The target is an SRPBCC domain-containing protein from the Terrabacteria group: MTNAPEPASQGLTRLERTYNASPETIWDLWTTEAGIESWWAPDGFTTKVRQLELRPGGLLVYAMTAMAPEQVEFMKNAGLPLTNESRKTFTEVAPPKRLAYRSLIDFVPGHEPYEHLTVVDIEPDGDRTKVTMTVEPMHDGEWTGRLVAGRSNELDNLAKVVERRAEAQVRSHADRFGPTRRQPGS

The starting design is a 64-residue minibinder: SGLTREELEEKLKELMKEGEDLQKEYFDNKEKGNVKNGAGLYYIFSNEYAAVFDKVREVKEAMK

Here is the predicted structure of the unmutated complex.
Amino acid sequence: MTNAPEPASQGLTRLERTYNASPETIWDLWTTEAGIESWWAPDGFTTKVRQLELRPGGLLVYAMTAMAPEQVEFMKNAGLPLTNESRKTFTEVAPPKRLAYRSLIDFVPGHEPYEHLTVVDIEPDGDRTKVTMTVEPMHDGEWTGRLVAGRSNELDNLAKVVERRAEAQVRSHADRFGPTRRQPGS
Amino acid sequence: SGLTREELEEKLKELMKEGEDLQKEYFDNKEKGNVKNGAGLYYIFSNEYAAVFDKVREVKEAMK
Repeated sequence: MTNAPEPASQGLTRLERTYNASPETIWDLWTTEAGIESWWAPDGFTTKVRQLELRPGGLLVYAMTAMAPEQVEFMKNAGLPLTNESRKTFTEVAPPKRLAYRSLIDFVPGHEPYEHLTVVDIEPDGDRTKVTMTVEPMHDGEWTGRLVAGRSNELDNLAKVVERRAEAQVRSHADRFGPTRRQPGS
Repeated sequence: SGLTREELEEKLKELMKEGEDLQKEYFDNKEKGNVKNGAGLYYIFSNEYAAVFDKVREVKEAMK
């Protein structure tokens, strides 16, 4: 049991989560347009997939847009862009076990742009699925920590989608096979 | 939550300041970094901004 990220002594950070869904469900959430759009964006944003070529060397192109009204107002007042288009390049696609992709880091003052690797391993864990996300460091520990926090938020958002699906399935099952009437106020 | 209303109000002020500081940092990095694409910068700051806003919403809900 490791509650903290692995030390950066190897230059990599590992994030682990266990989800109440099959490996195939987790894979689909990561690799389909509808799946990605359901969880990829941070709260208050939405993601729209523009291109999804699921193969080594293929592109994922997506736009992330601020949508929550209070958040939009705050960002507009500060002059922040509401939408940004991003791309990632897949390096491994091994369904349902492994997905890997590169992103471009092009904003570090005084540094040439460089590519940043993320690896997602998806494994059965009894009735659940363990996801291990391995993330290359950025140029220093502060920025690496900030990137890792974003990745951690992604994994938490995935958990929310999985939980919503599980709750919907329980409600649907109860409607069909549970009590057919509401209880009087007791 | 275990916080008093006064503690929640102070937390809210701190969170709004944090959001403002993040916005200033975003523009400072964009200007000084000669950002060509900007997607990586936007990704990091949008996640941090969303996290601050999530906490703002939680505090406001607790204050009801």

The site includes a hydrophobic patch around target F45, M64, F74 and L80, and another around F107, M138, W143 and L147. The binder's second helix spans both, its first helix leans on target F74 and L80, and the connecting loop hydrogen-bonds to target D106.

All structures and outcomes here come from computation, so none reflects a measured affinity. Each variant carries one or two swaps in the binder and is compared with the baseline, the best design so far.

Which way does R to Y at position 57 shift predicted affinity?

Result: Downward; affinity likely drops. Binder R57, on the second helix, only grazes target D43, and the tyrosine variant cannot be placed reliably on the target. So faint a contact does not explain the loss.

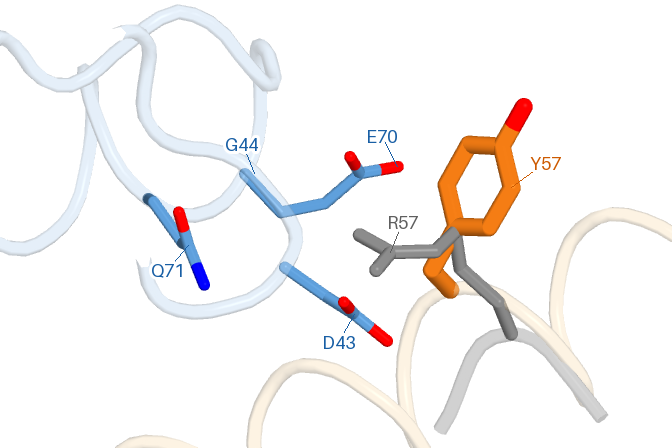
R to Y at position 57 near target D43, E70 and Q71, with the old side chain gray, the new one orange and target residues blue. Each close-up shows one of several predicted models, with close polar atoms joined by dashes; some don't hold up in repeat predictions, and the text doesn't count them.

Is Y to F at position 42 expected to strengthen, weaken or preserve binding?

Result: Preserves it, by this estimate. On the second helix, Y42 rests against target F45, M64 and N84 and hydrogen-bonds to the backbone of L82. Phenylalanine gives up that bond but keeps the packing and adds target M75, suggesting that the ring matters more than its hydroxyl. The baseline keeps Y42.

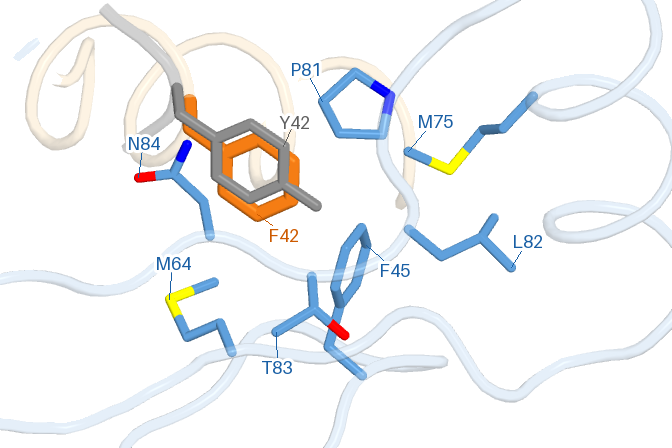
Y to F at position 42, with target F45, M64, M75, L82 and N84.

Does N to P at position 37 likely improve, impair or maintain binding?

Result: Likely impairs. The backbone of loop residue N37 hydrogen-bonds to target D106, and with proline no dependable complex emerges. Proline lacks an amide hydrogen and restricts the backbone, either of which could disturb this loop.

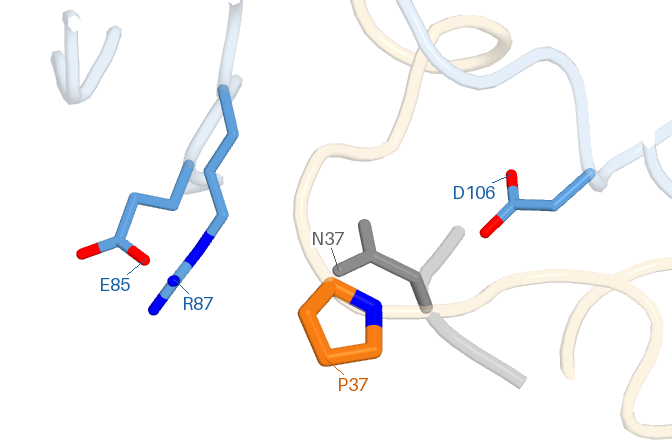
N to P at position 37, with target E85, R87 and D106.

In which direction should Y to I at position 49 move predicted affinity?

Result: Upward; affinity likely rises. Y49, on the second helix, touches target Q71, F74 and M75, whereas isoleucine sits against target F45 and F74. A compact, nonpolar side chain may fit this patch better. Binder Q23 and Y43 also gain hydrogen bonds to the target backbone. This variant becomes the baseline.

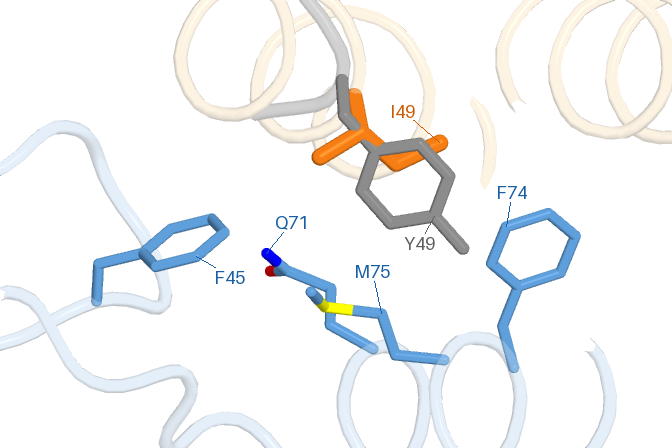
Y to I at position 49, with target F45, Q71, F74 and M75.

What is your best estimate for V to H at position 35: stronger, weaker or similar binding?

Result: Similar, by this estimate. In the loop, V35 contacts target D106 and F107 and shares a backbone hydrogen bond with D106. Histidine loses that bond and F107, but stays against D106 and reaches target P113, perhaps an even trade. V35 stays.

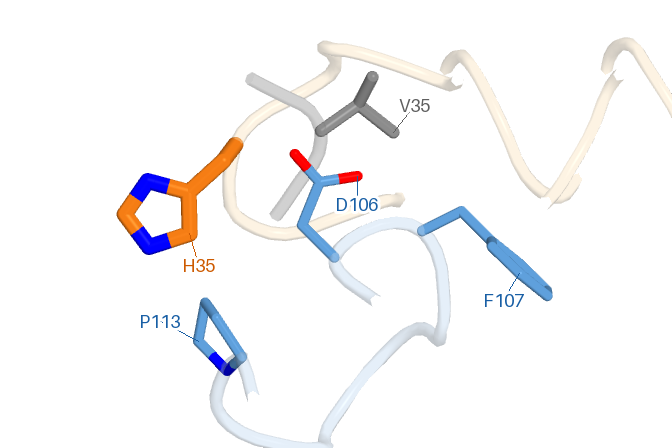
V to H at position 35, with target D106, F107 and P113.

Would you expect L to A at position 22, with E to K at position 25, to improve, impair or maintain binding?

Result: Likely impairs, and severely. On the first helix, L22 brushes target R146 and E25 forms a salt bridge with it. The variant has no trustworthy bound structure. Lysine may repel the arginine, and alanine may weaken the binder's own packing, but their effects cannot be separated.

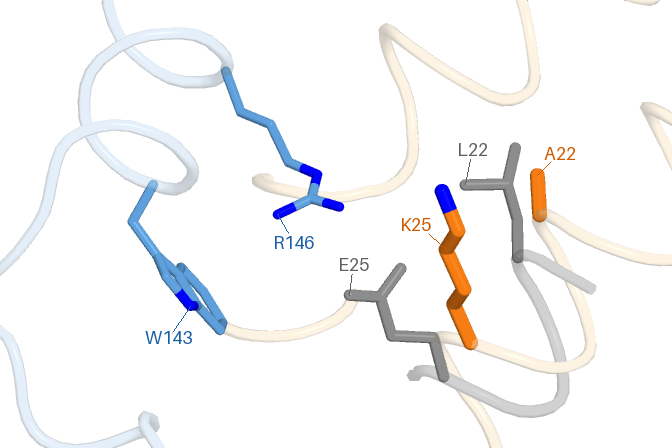
L to A at position 22 and E to K at position 25, with target W143 and R146.

How does predicted affinity respond to L to I at position 41?

Result: It likely drops. Both side chains contact target F107 from the second helix, but in the variant neighboring Y42 loses touch with target F45. Isoleucine branches closer to the backbone, which may disturb the helix's local fit.

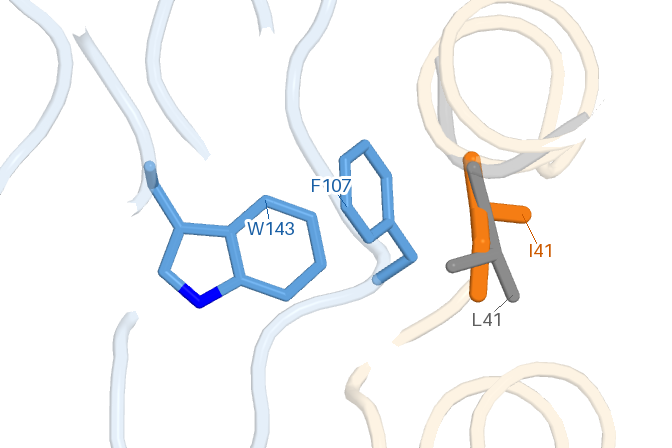
L to I at position 41, with target F107 and W143.

By your estimate, does Q to A at position 23 strengthen, weaken or preserve binding?

Result: Strengthens, as modelled. Q23, on the first helix, lies against target A78 and L80 and hydrogen-bonds to the A78 backbone. Alanine meets target G79 and L80, and the binder shifts, bringing its L12 and L15 onto target F74. The smaller residue may allow a better seating, even though the hydrogen bond and binder E25's salt bridge are lost. A23 joins I49 in the baseline.

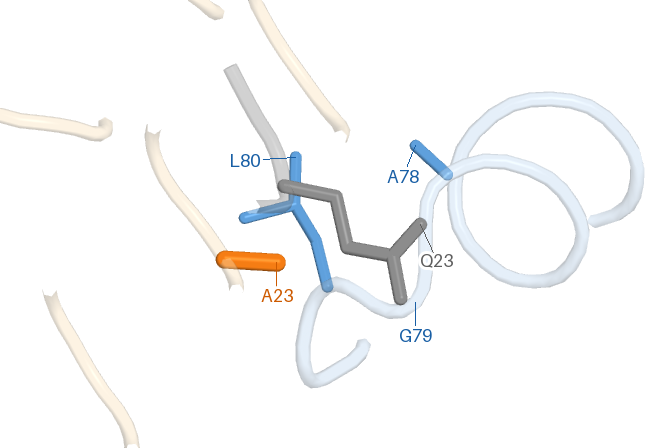
Q to A at position 23, with target A78, G79 and L80 and the old binder laid onto the new pose.

Are G to A at position 19 and G to E at position 40 together expected to improve, impair or maintain binding?

Result: They likely improve it. Both glycines make little contact. A19, on the first helix, now meets target F74. E40, early in the second, forms a salt bridge with target K88, hydrogen-bonds to S103 and lies against I105. The binder shifts again, restoring its E25 salt bridge while its L12, L15 and M16 leave target F74. New contacts and steadier helices could both contribute, and neither swap can be credited alone. Both enter the baseline.

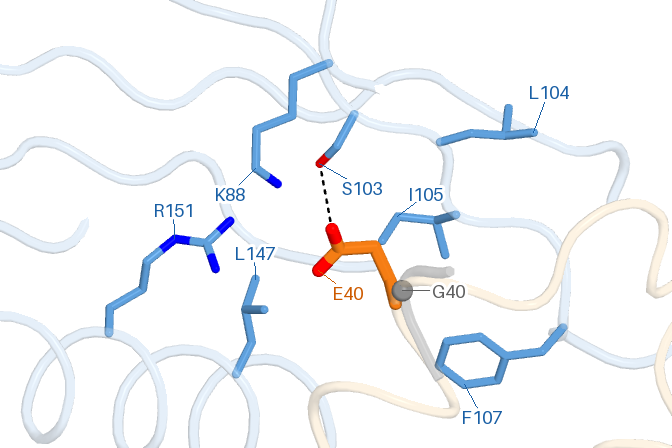
G to E at position 40, with target K88, S103, I105 and F107.

Which way is affinity expected to move with F to H at position 53?

Result: Downward; affinity likely drops sharply. F53, on the second helix, lies against target E70, Q71 and F74. Histidine still reaches these residues and hydrogen-bonds to Q71, while binder R57 loses its own bond to Q71. The smaller, more polar ring probably replaces phenylalanine's hydrophobic surface poorly.

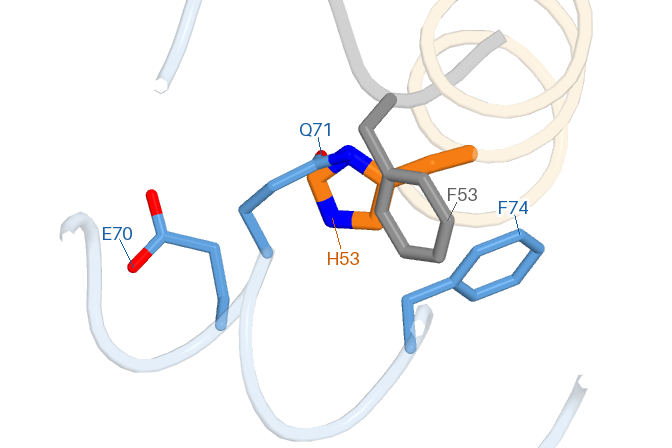
F to H at position 53, with target E70, Q71 and F74.

Do you estimate that L to K at position 41, with I to E at position 49, strengthens, weakens or preserves binding?

Result: Weakens it greatly, by this estimate. Binder L41 and I49 cover target F107 and F74 respectively, and the variant finds no convincing placement. Burying charges against these nonpolar rings is probably costly, though either swap could dominate.

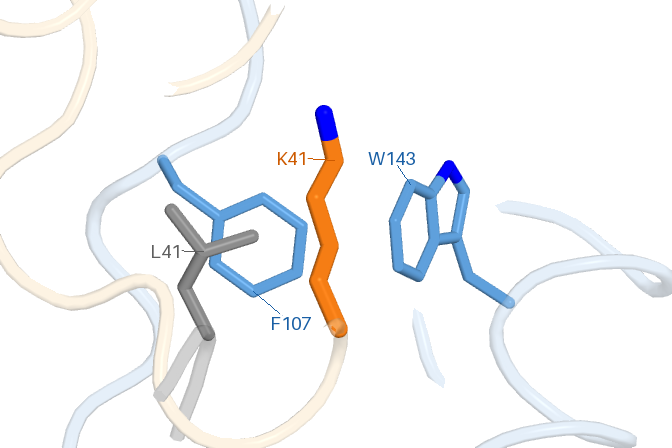
L to K at position 41, with target F107 and W143 and the variant laid onto the earlier design's pose.

Is E to L at position 20 predicted to improve, impair or maintain binding?

Result: Likely maintains. E20, on the first helix, hardly reaches target F74. Leucine makes fuller contact with it, while binder K32 parts from target P109. The added hydrophobic contact brings no evident net benefit, so E20 stays.

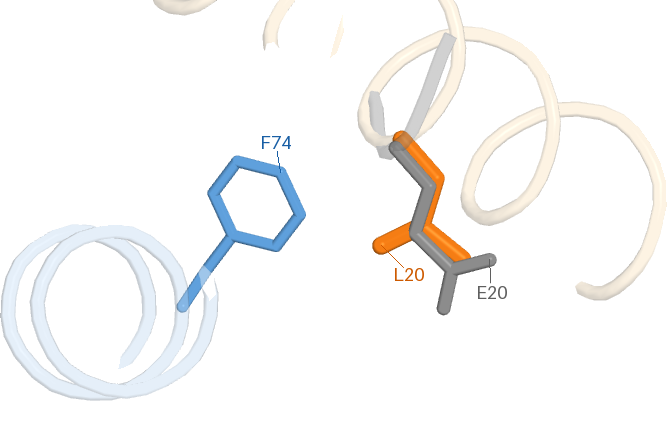
E to L at position 20, with target F74.

In which direction do V to T at position 35 and S to A at position 46 shift predicted affinity?

Result: Neither direction; affinity is likely unchanged. Threonine loses valine's backbone hydrogen bond and only skims target D106 and F107. On the second helix, alanine touches target F45 as serine does. Together with the earlier histidine at position 35, this suggests that the position is tolerant. Neither swap is kept.

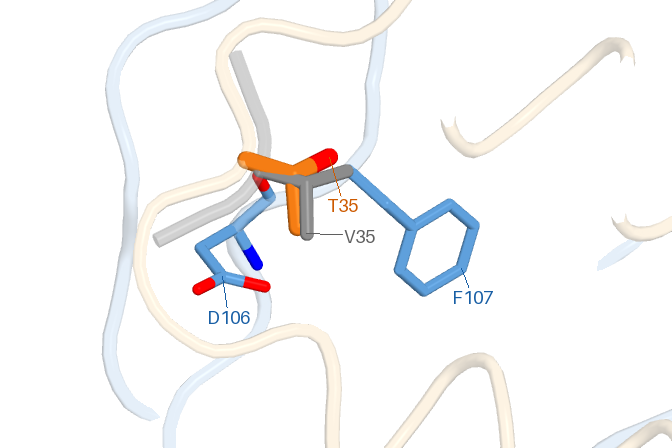
V to T at position 35, with target D106 and F107.

What would you estimate for F to R at position 45 of the binder: stronger, weaker or preserved binding?

Result: Preserved, according to the prediction. Binder F45, on the second helix, rests on target W143. Arginine loses this contact and sits near the like charge of target R146, but binder K36 and E40 gain contacts with target P113 and L104. These may compensate, or the ring may contribute little. The baseline is unchanged.

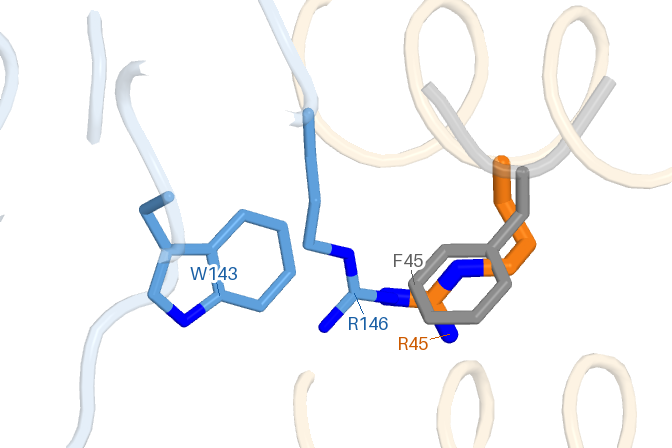
F to R at position 45, with target W143 and R146.

Is A to F at position 23, with Y to Q at position 42, expected to improve, impair or maintain binding?

Result: Likely impairs, by a wide margin. Phenylalanine touches target F74 and L80, as A23 does. In the baseline, Y42 nestles among target F45, M64, M75, P81 and N84 and hydrogen-bonds to the backbone of P81 and L82. Glutamine keeps only N84 and bonds instead to the backbone of target E85. Losing the ring's packing is a plausible cause, but the added bulk at position 23 may also count.

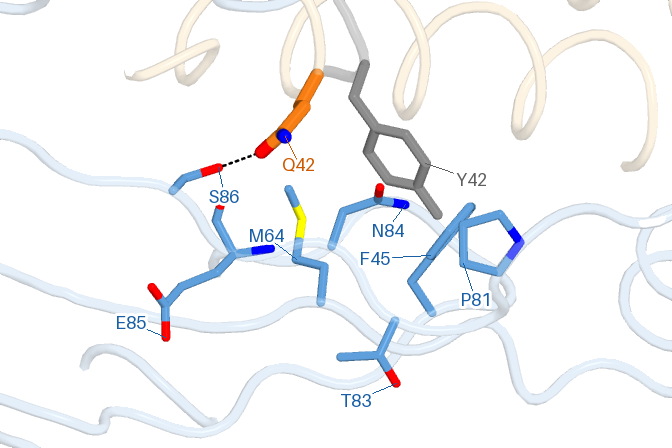
Y to Q at position 42, with target F45, M64, P81, N84 and E85.

Which way does predicted affinity go with F to Q at position 45 and E to D at position 48?

Result: Downward; affinity likely drops. Glutamine leaves target W143 and finds no lasting partner. One helical turn along, aspartate keeps E48's salt bridge to target R146 but loses the packing against it. Binder Y42 and I49 also lose target F45 and F74 respectively. Since position 45 accepts arginine, the shorter acid is a plausible cause, but it is not tested alone.

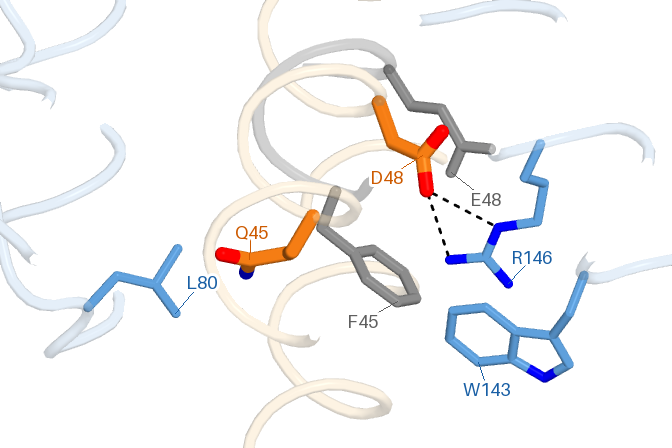
F to Q at position 45 and E to D at position 48, with target L80, W143 and R146.

By your best estimate, does S to A at position 46, on its own, strengthen, weaken or preserve binding?

Result: Preserves it, as computed. Both small side chains sit against target F45, so serine's hydroxyl appears dispensable, in keeping with the earlier variant that includes this swap. The baseline keeps S46.

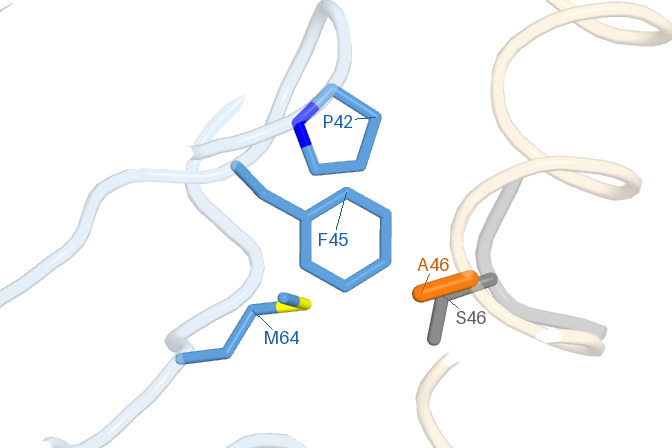
S to A at position 46, with target P42, F45 and M64.

The best design overall is: SGLTREELEEKLKELMKEAEDLAKEYFDNKEKGNVKNGAELYYIFSNEIAAVFDKVREVKEAMK

It carries G to A at position 19, Q to A at position 23, G to E at position 40 and Y to I at position 49. It is predicted to bind far better than the starting design, and its interface is modelled with confidence.

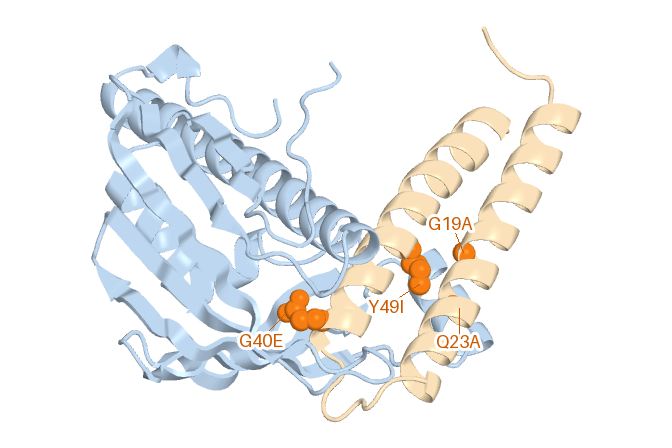
The whole final complex, with the target pale blue, the binder pale orange and the side chains that differ from the start as orange spheres.

The predictions favor a binder whose second helix carries the interface with well-fitted hydrophobic side chains: leucine at position 41 against target F107, tyrosine or phenylalanine at 42 against target F45 and M64, and isoleucine at 49 and phenylalanine at 53 against target F74. On the first helix they favor a small residue at position 23, beside target L80. Around this core, the best design sets alanine at 19 against target F74, glutamate at 40 against target K88, and glutamates at 25 and 48 against target R146, though the evidence for these four comes only from paired swaps. Positions 20, 35, 45 and 46 each tolerate some change.

The predictions argue against proline at loop position 37, isoleucine at 41, histidine at 53 and tyrosine at 57. From paired swaps, they also caution against putting charged or polar side chains at 41, 42 and 49, and against reversing the charge or shortening the reach of the acids that face target R146.